# Side-chain substitutions in a minibinder against a Lactococcus terminase

The starting design was a 70-residue helical minibinder, modelled against a helical surface and adjoining strands of a Lactococcus terminase, possibly a single domain of that protein.

Target: MAKTKLELELSKLIDKNSASDVEIMRRYLSLVDTYKKLDKSIEKNGVMISVKNGKQNFLKSNPAVSEKVKVNAALIKLGEFFEKKRLEKSAEKGINLNELY

Starting design: DDDDDDDDDVYAAIEALARYAGKEMAAETKKKGLSIEEGLKEIREIFSDVDNEEFIRLVETSFIEFLELA

The two are predicted to dock like this:
């Protein structure tokens, strides 16, 4: 699998000697890939699917909608980890960035 | 405020999905000749598998907006 710009960026933020950090990054990237697949399903099939029940058609949600909402919440939660890492790096190198008027 | 740019991007993605769902529900309601009340009831039935009340309310809000524009 080719490395993405996102994977390269996150690799610079984590402690590569920390198994916990590496696992968090791998989980996050896996969820990003899942999110993209869910977007493709919604693009192809729409947010609703038609299901026949006898003579009538009924609409149901595309299951990818529910999954995208869940995956999005998980990405927010895991994203907090990486945002904390970005802030820690800024504090170490560039306190001066916060002194711009 | 402790606003985070990442939160805005992720919230925008869910809002875009809700807007898309609301637009499709507005088109379906118009096609079937349903009332606004009937359309809102259908939204909750169709998207009942989405366990997120905030998402459902965004769909409802977008639905009403698209009906008024159409």
């Amino acid at each position: 699998m080719a490395k993405t710009k996102l994977e390269l960026e996150l690799s610079k933020l984590i402690d590569k000697n920390s198994a916990s950090d590496v696992e968090i990054m791998r989980r996050y990237l896996s969820l990003v890939d899942t999110y993209k697949k869910l977007d493709k399903s919604i693009e192809k099939n729409g947010v609703m699917i038609s299901v026949k029940n006898g003579k009538q058609n009924f609409l149901k949600s595309n299951p990818a909608v529910s999954e995208k909402v869940k995956v999005n919440a998980a990405l927010i939660k895991l994203g907090e980890f990486f945002e904390k890492k970005r802030l820690e790096k800024s504090a170490e190198k560039g306190i001066n960035l916060n002194e711009l008027y | 405020d402790d606003d985070d740019d990442d939160d805005d991007d992720v919230y925008a993605a869910i809002e875009a999905l809700a807007r898309y769902a609301g637009k499709e529900m507005a088109a379906e309601t118009k096609k079937k000749g349903l009332s606004i009340e009937e359309g809102l009831k259908e939204i909750r039935e169709i998207f009942s598998d989405v366990d997120n009340e905030e998402f459902i309310r965004l769909v409802e809000t977008s639905f009403i907006e698209f009906l008024e524009l159409a």

Along the binder's first helix, Val10 lay against target Asn72 and Ile76, and Leu17 against target Ile42, Val65 and Lys68. From the second helix, Ile46 formed a main-chain hydrogen bond with target Ser61, while Phe47 touched target Val47, Met48, Ser61 and Val65. All structures and effects described here were predicted, not measured, and real binding may differ. Each round modified the reference, the best design up to that point.

Round 1. D5A+D6S left the ranking essentially unchanged, and the starting design remained the reference. Both positions lay in the binder's acidic N-terminal tail and had no persistent contact with the target before or after substitution.

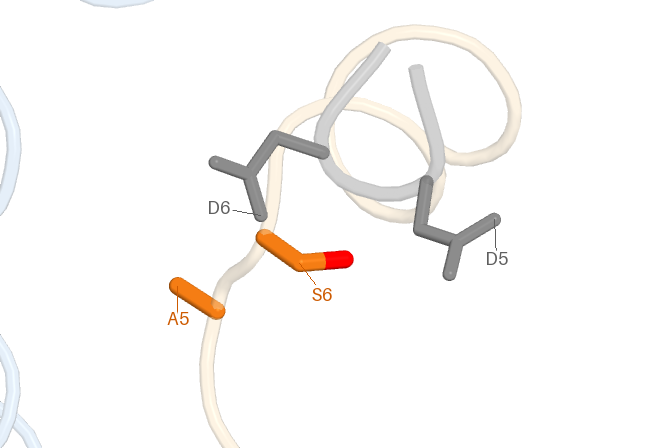
D5A and D6S, with the old binder laid onto the new pose and no target residue near enough to draw; close-ups show old side chains in gray, new ones in orange and target residues in blue. Here and below, any dashes link polar atoms that lie close in one sampled model; the text goes by what most predictions agree on, which may be fewer bonds.

Round 2. D7S+L17F+I46V ranked far lower. Phe17 added target Val47 to the leucine's contacts, but the shorter Val46 no longer reached target Met48, and binder Tyr20 and Phe47 lost packing. Position 7 made no stable contact either way. The penalty could not be assigned to one substitution.

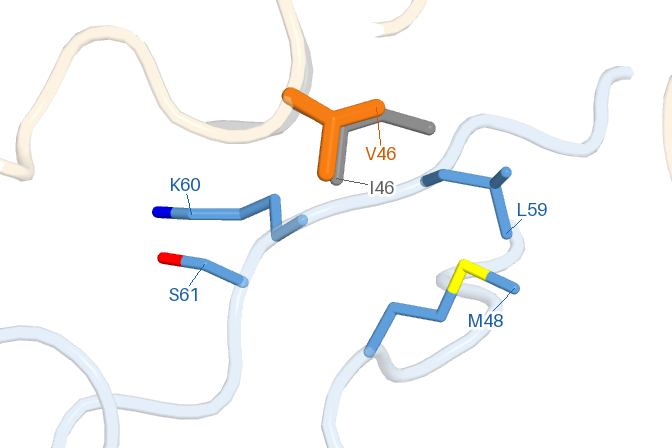
I46V beside target Met48, Leu59, Lys60 and Ser61.

Round 3. D2N+L17F was computed to be unfavorable. Asn2 only grazed target Lys5, and Phe17 touched the same residues as leucine had. Binder Tyr20 lost target Ile42 and binder Phe47 lost target Met48, suggesting that the ring disturbed its neighbors in this setting.

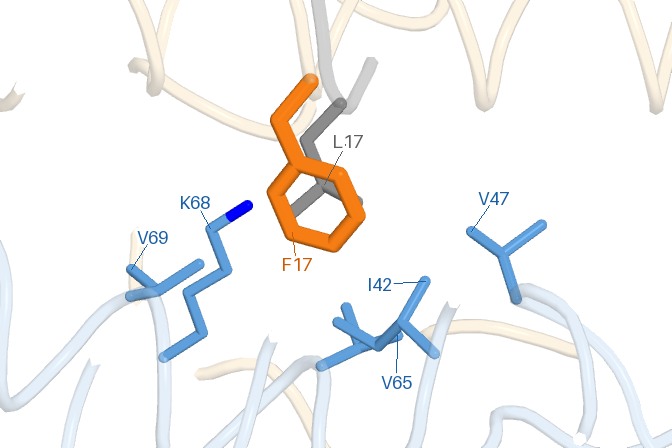
L17F among target Ile42, Val47, Val65, Lys68 and Val69.

Round 4. With D4N+K32Y+I46V, the design ranked lower. Position 4 stayed clear of the target, and position 32 made only glancing contact. Val46 kept the isoleucine's packing partners but lost the main-chain hydrogen bond to target Ser61, a plausible source of the penalty.

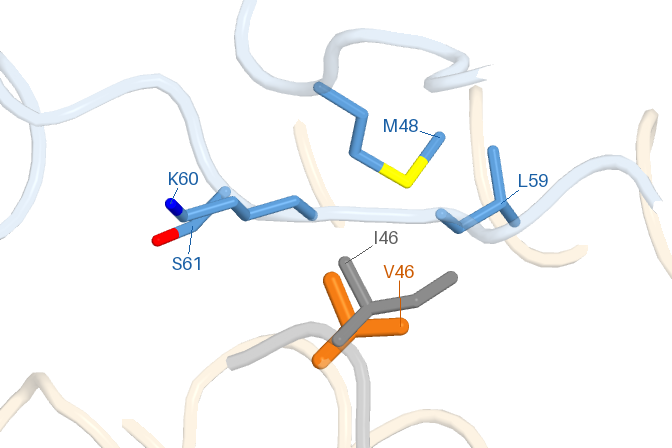
I46V against target Met48, Leu59, Lys60 and Ser61.

Round 5. D6S+V10W+Y20R ranked higher and became the reference. Trp10 kept the valine's contact with target Ile76 and backbone hydrogen bond to Asn72, extended onto target Val32, Tyr35 and Leu75, and hydrogen-bonded to target Tyr28. An indole offers both a broad nonpolar face and a hydrogen-bond donor, which suits such a site. Arg20 traded the tyrosine's packing for a hydrogen bond to the backbone of target Ile42, while Ser6 made no lasting contact. The tryptophan was the likeliest contributor, although it was not tested alone.

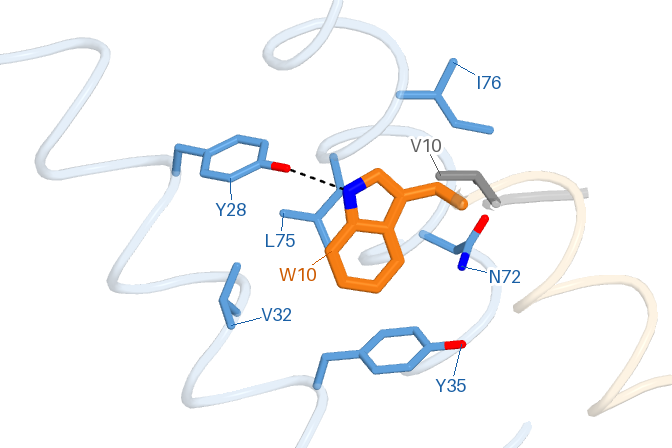
V10W among target Tyr28, Val32, Tyr35, Asn72, Leu75 and Ile76.

Round 6. E24Q+F47L was computed to be unfavorable. Gln24 shifted the glutamate's packing and hydrogen bond from target Val47 to Met48. Leu47 gave up the ring's nonpolar contacts and only brushed target Ser61, and binder Ile46 lost its main-chain bond to that serine.

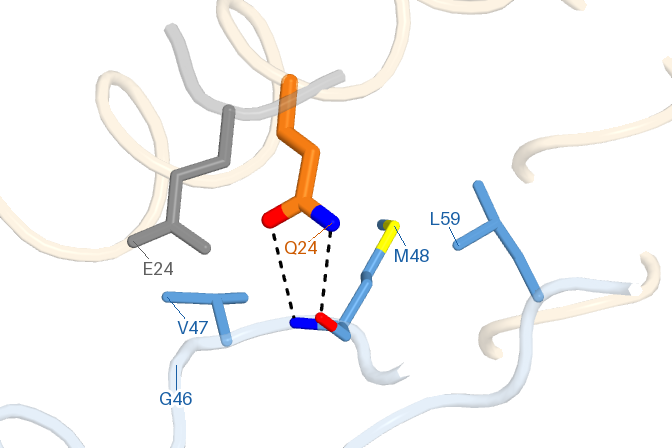
E24Q near target Gly46, Val47, Met48 and Leu59.

Round 7. I14L+L17F was computed to be favorable and was carried forward as the reference. Leu17 had by then been touching only target Lys68, whereas Phe17 also covered the nonpolar target residues Ile42, Val65 and Val69. Leu14 gave up the isoleucine's contact with target Val69 and gained a backbone hydrogen bond to Asn72. Since L17F had appeared in lower-ranked designs in rounds 2 and 3, its value probably depended on Leu14, the round 5 substitutions, or both.

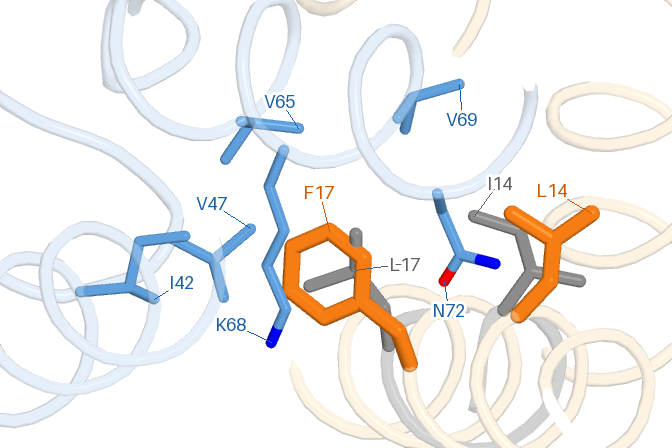
I14L and L17F facing target Ile42, Val47, Val65, Lys68, Val69 and Asn72.

Round 8. R20M+E45D+F47N ranked far lower, and no reliable binding arrangement was predicted. In the reference, Arg20 formed a salt bridge with target Asp39, Phe47 rested on target Ser61 and Val65, and Glu45 had no regular partner. Removing the charge and replacing the ring with a small polar group could each have contributed.

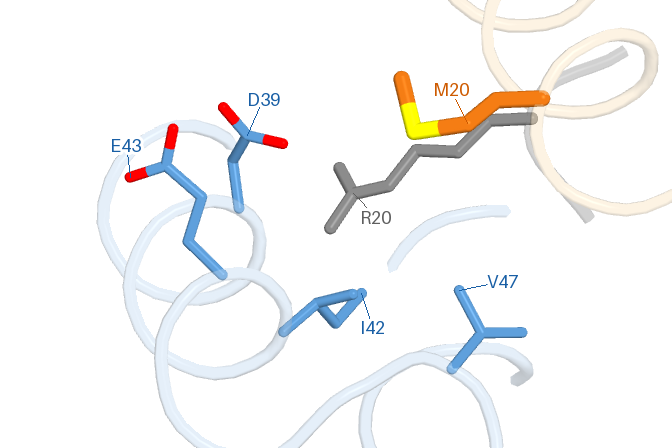
R20M near target Asp39, Ile42, Glu43 and Val47, with the variant laid onto the earlier design's pose.

Round 9. Y11T+A13K made no appreciable difference and was not kept. Thr11 retained little of the tyrosine's contact with target Ile76, while Lys13 lay against target Tyr35, which alanine had scarcely reached. These changes may have offset each other, or both may have been minor.

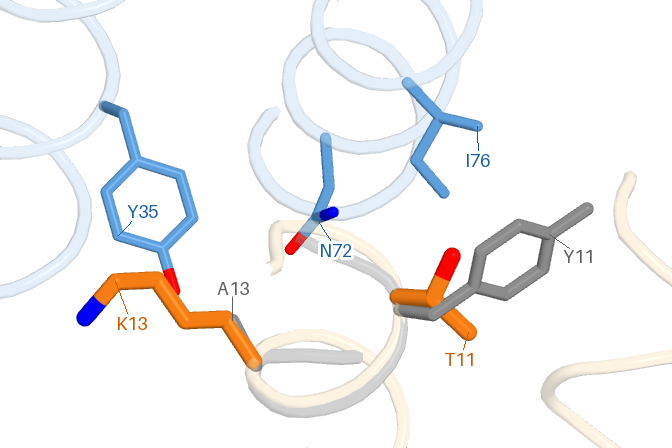
Y11T and A13K beside target Tyr35, Asn72 and Ile76.

Round 10. For E24K+M25F+F47L, the ranking held about level and the reference stood. Lys24 lost the glutamate's contact with target Val47, and Phe25 replaced methionine against target Met48. Leu47 only skimmed target Ser61 and Val65, and binder Ile46 again lost its main-chain bond. The contacts did not explain why similar losses were tolerated here but not in round 6.

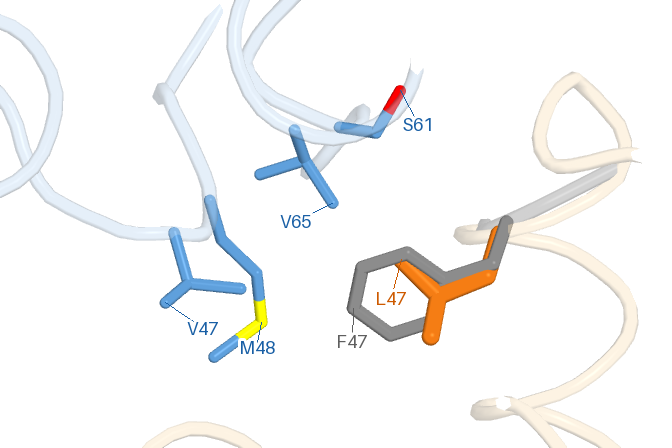
F47L near target Val47, Met48, Ser61 and Val65.

Round 11. L14F+F47Y was computed to be neutral and was not adopted. Phe14 preserved the leucine's interactions with target Asn72 and added Ile76, while Tyr47 took over the contacts with target Ser61 and Val65. Both sites apparently had room for a larger side chain without benefiting from it.

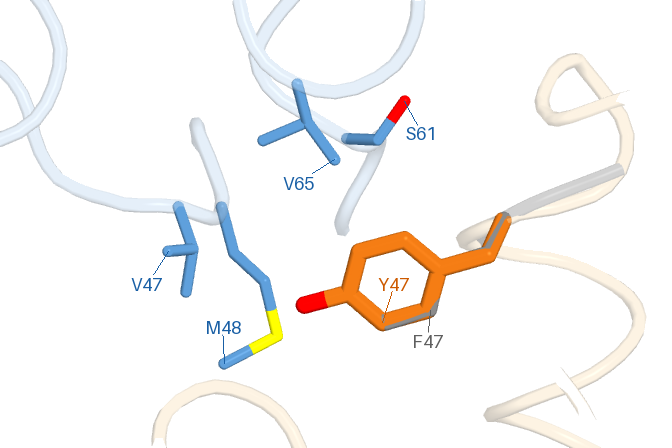
F47Y facing target Val47, Met48, Ser61 and Val65.

Round 12. Y11E+I46Y+S48P was computed to be strongly unfavorable. Glu11 still touched target Ile76, but Tyr46 lost the isoleucine's packing on target Leu59, Lys60 and Ser61. Binder Asp49 also lost its hydrogen bonds to target Ser61 and Ser66. Pro48, like the serine, stayed off the target, so the bulky tyrosine or the rigid proline may have distorted this helix end and loop.

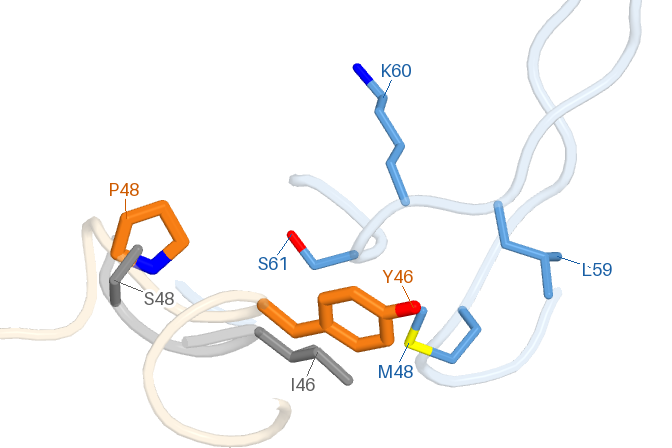
I46Y and S48P beside target Met48, Leu59, Lys60 and Ser61.

Round 13. A13G+E24K+E28Q ranked far lower, and the binder shifted on the target. Gly13 made only slight contact, Lys24 moved from target Val47 to Met48, and Gln28 stayed on target Leu59. Binder Trp10 lost its hydrogen bonds to target Tyr28 and Asn72. E24K had been tolerated in round 10, so one candidate cause was glycine, which tends to destabilize helices.

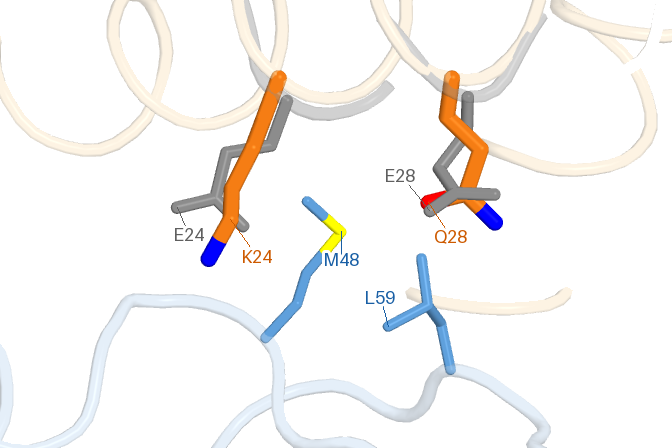
E24K and E28Q near target Met48 and Leu59, with the old binder laid onto the new pose.

Round 14. F17I+E45Q also ranked far below the reference. Ile17 kept target Ile42 and Lys68 but could not match the ring's reach to target Val65 and Val69. Position 45 remained away from the interface, making the reduced packing at position 17 the more probable cause.

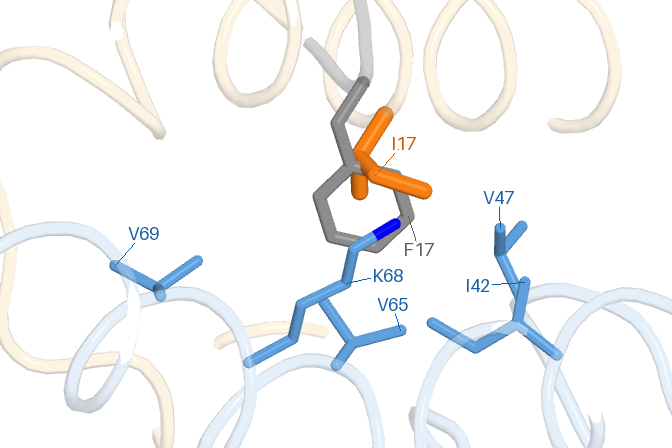
F17I among target Ile42, Val47, Val65, Lys68 and Val69.

Round 15. F17D+D49E+F55L was computed to be highly unfavorable. Asp17 formed a salt bridge with target Lys68, but it left target Val65 and Val69 and placed a negative charge near target Asp39. Glu49 exchanged a hydrogen bond to target Ser61 for a salt bridge with Lys60. Leu55, in the third helix, lost most of the ring's contact with the same target valines. The new ion pairs apparently did not compensate for the lost nonpolar packing.

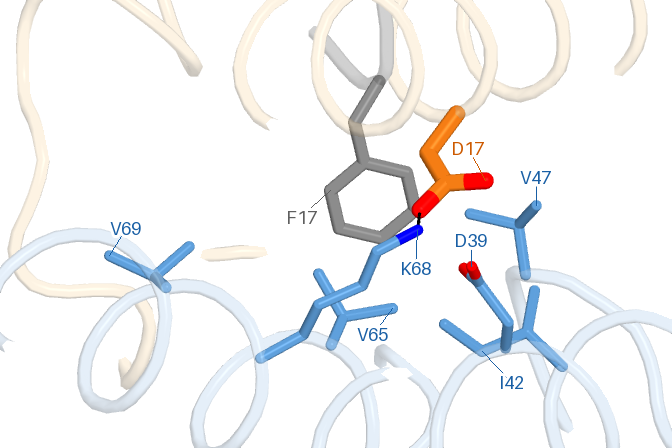
F17D near target Asp39, Ile42, Val47, Val65, Lys68 and Val69.

Round 16. D7E+Y11V ranked about the same as the reference and was not retained. Glu7 lost the aspartate's contacts with target Leu6 and Tyr28, while Val11 still rested on target Ile76. Neither the tail contacts nor the ring at position 11 appeared essential.

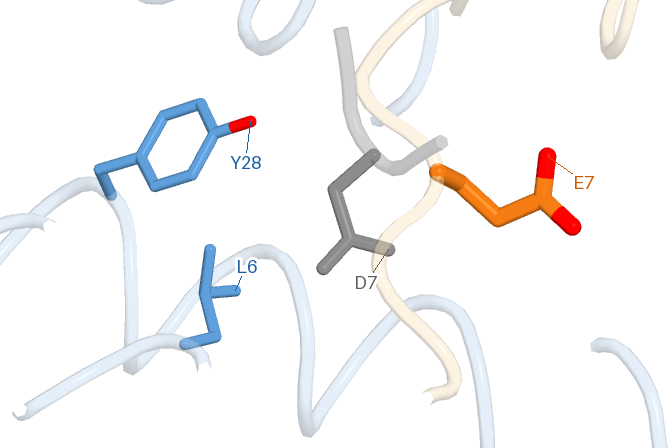
D7E beside target Leu6 and Tyr28.

The best design was that of round 7, carrying D6S+V10W+I14L+L17F+Y20R. It ranked far higher than the starting design, and its interface was predicted with confidence.

Final design: DDDDDSDDDWYAALEAFARRAGKEMAAETKKKGLSIEEGLKEIREIFSDVDNEEFIRLVETSFIEFLELA

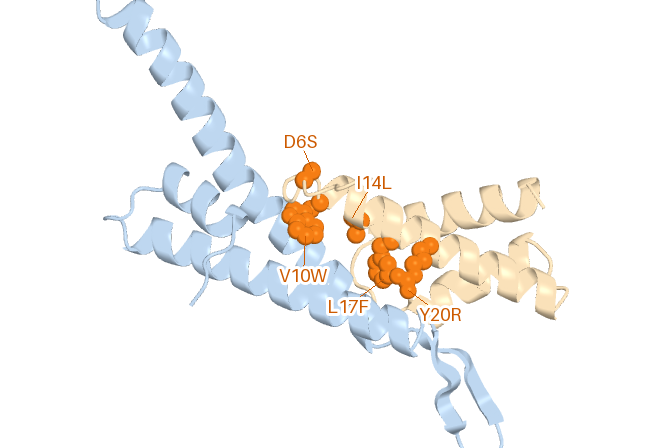
The final complex, with the target in pale blue, the binder in pale orange and side chains that differ from the start as orange spheres.

The predictions favored two aromatic anchors on the binder's first helix: tryptophan at position 10, against target Tyr28, Tyr35, Leu75 and Ile76, and phenylalanine at position 17, over target Ile42, Val65, Lys68 and Val69. The latter was favored only alongside Trp10, Arg20 near target Asp39, and leucine at position 14, where phenylalanine was also tolerated. Further along the binder, the preferred arrangement kept Ile46 and Asp49 at target Ser61, and aromatic rings at positions 47 and 55 on target Val65, although Leu47 was tolerated in one combination. Position 11 and the tested tail positions appeared permissive. Most substitutions were assessed in groups, but the predictions argued against isoleucine or aspartate at 17, valine or tyrosine at 46, asparagine at 47, glycine at 13, proline at 48, and trading nonpolar packing for salt bridges.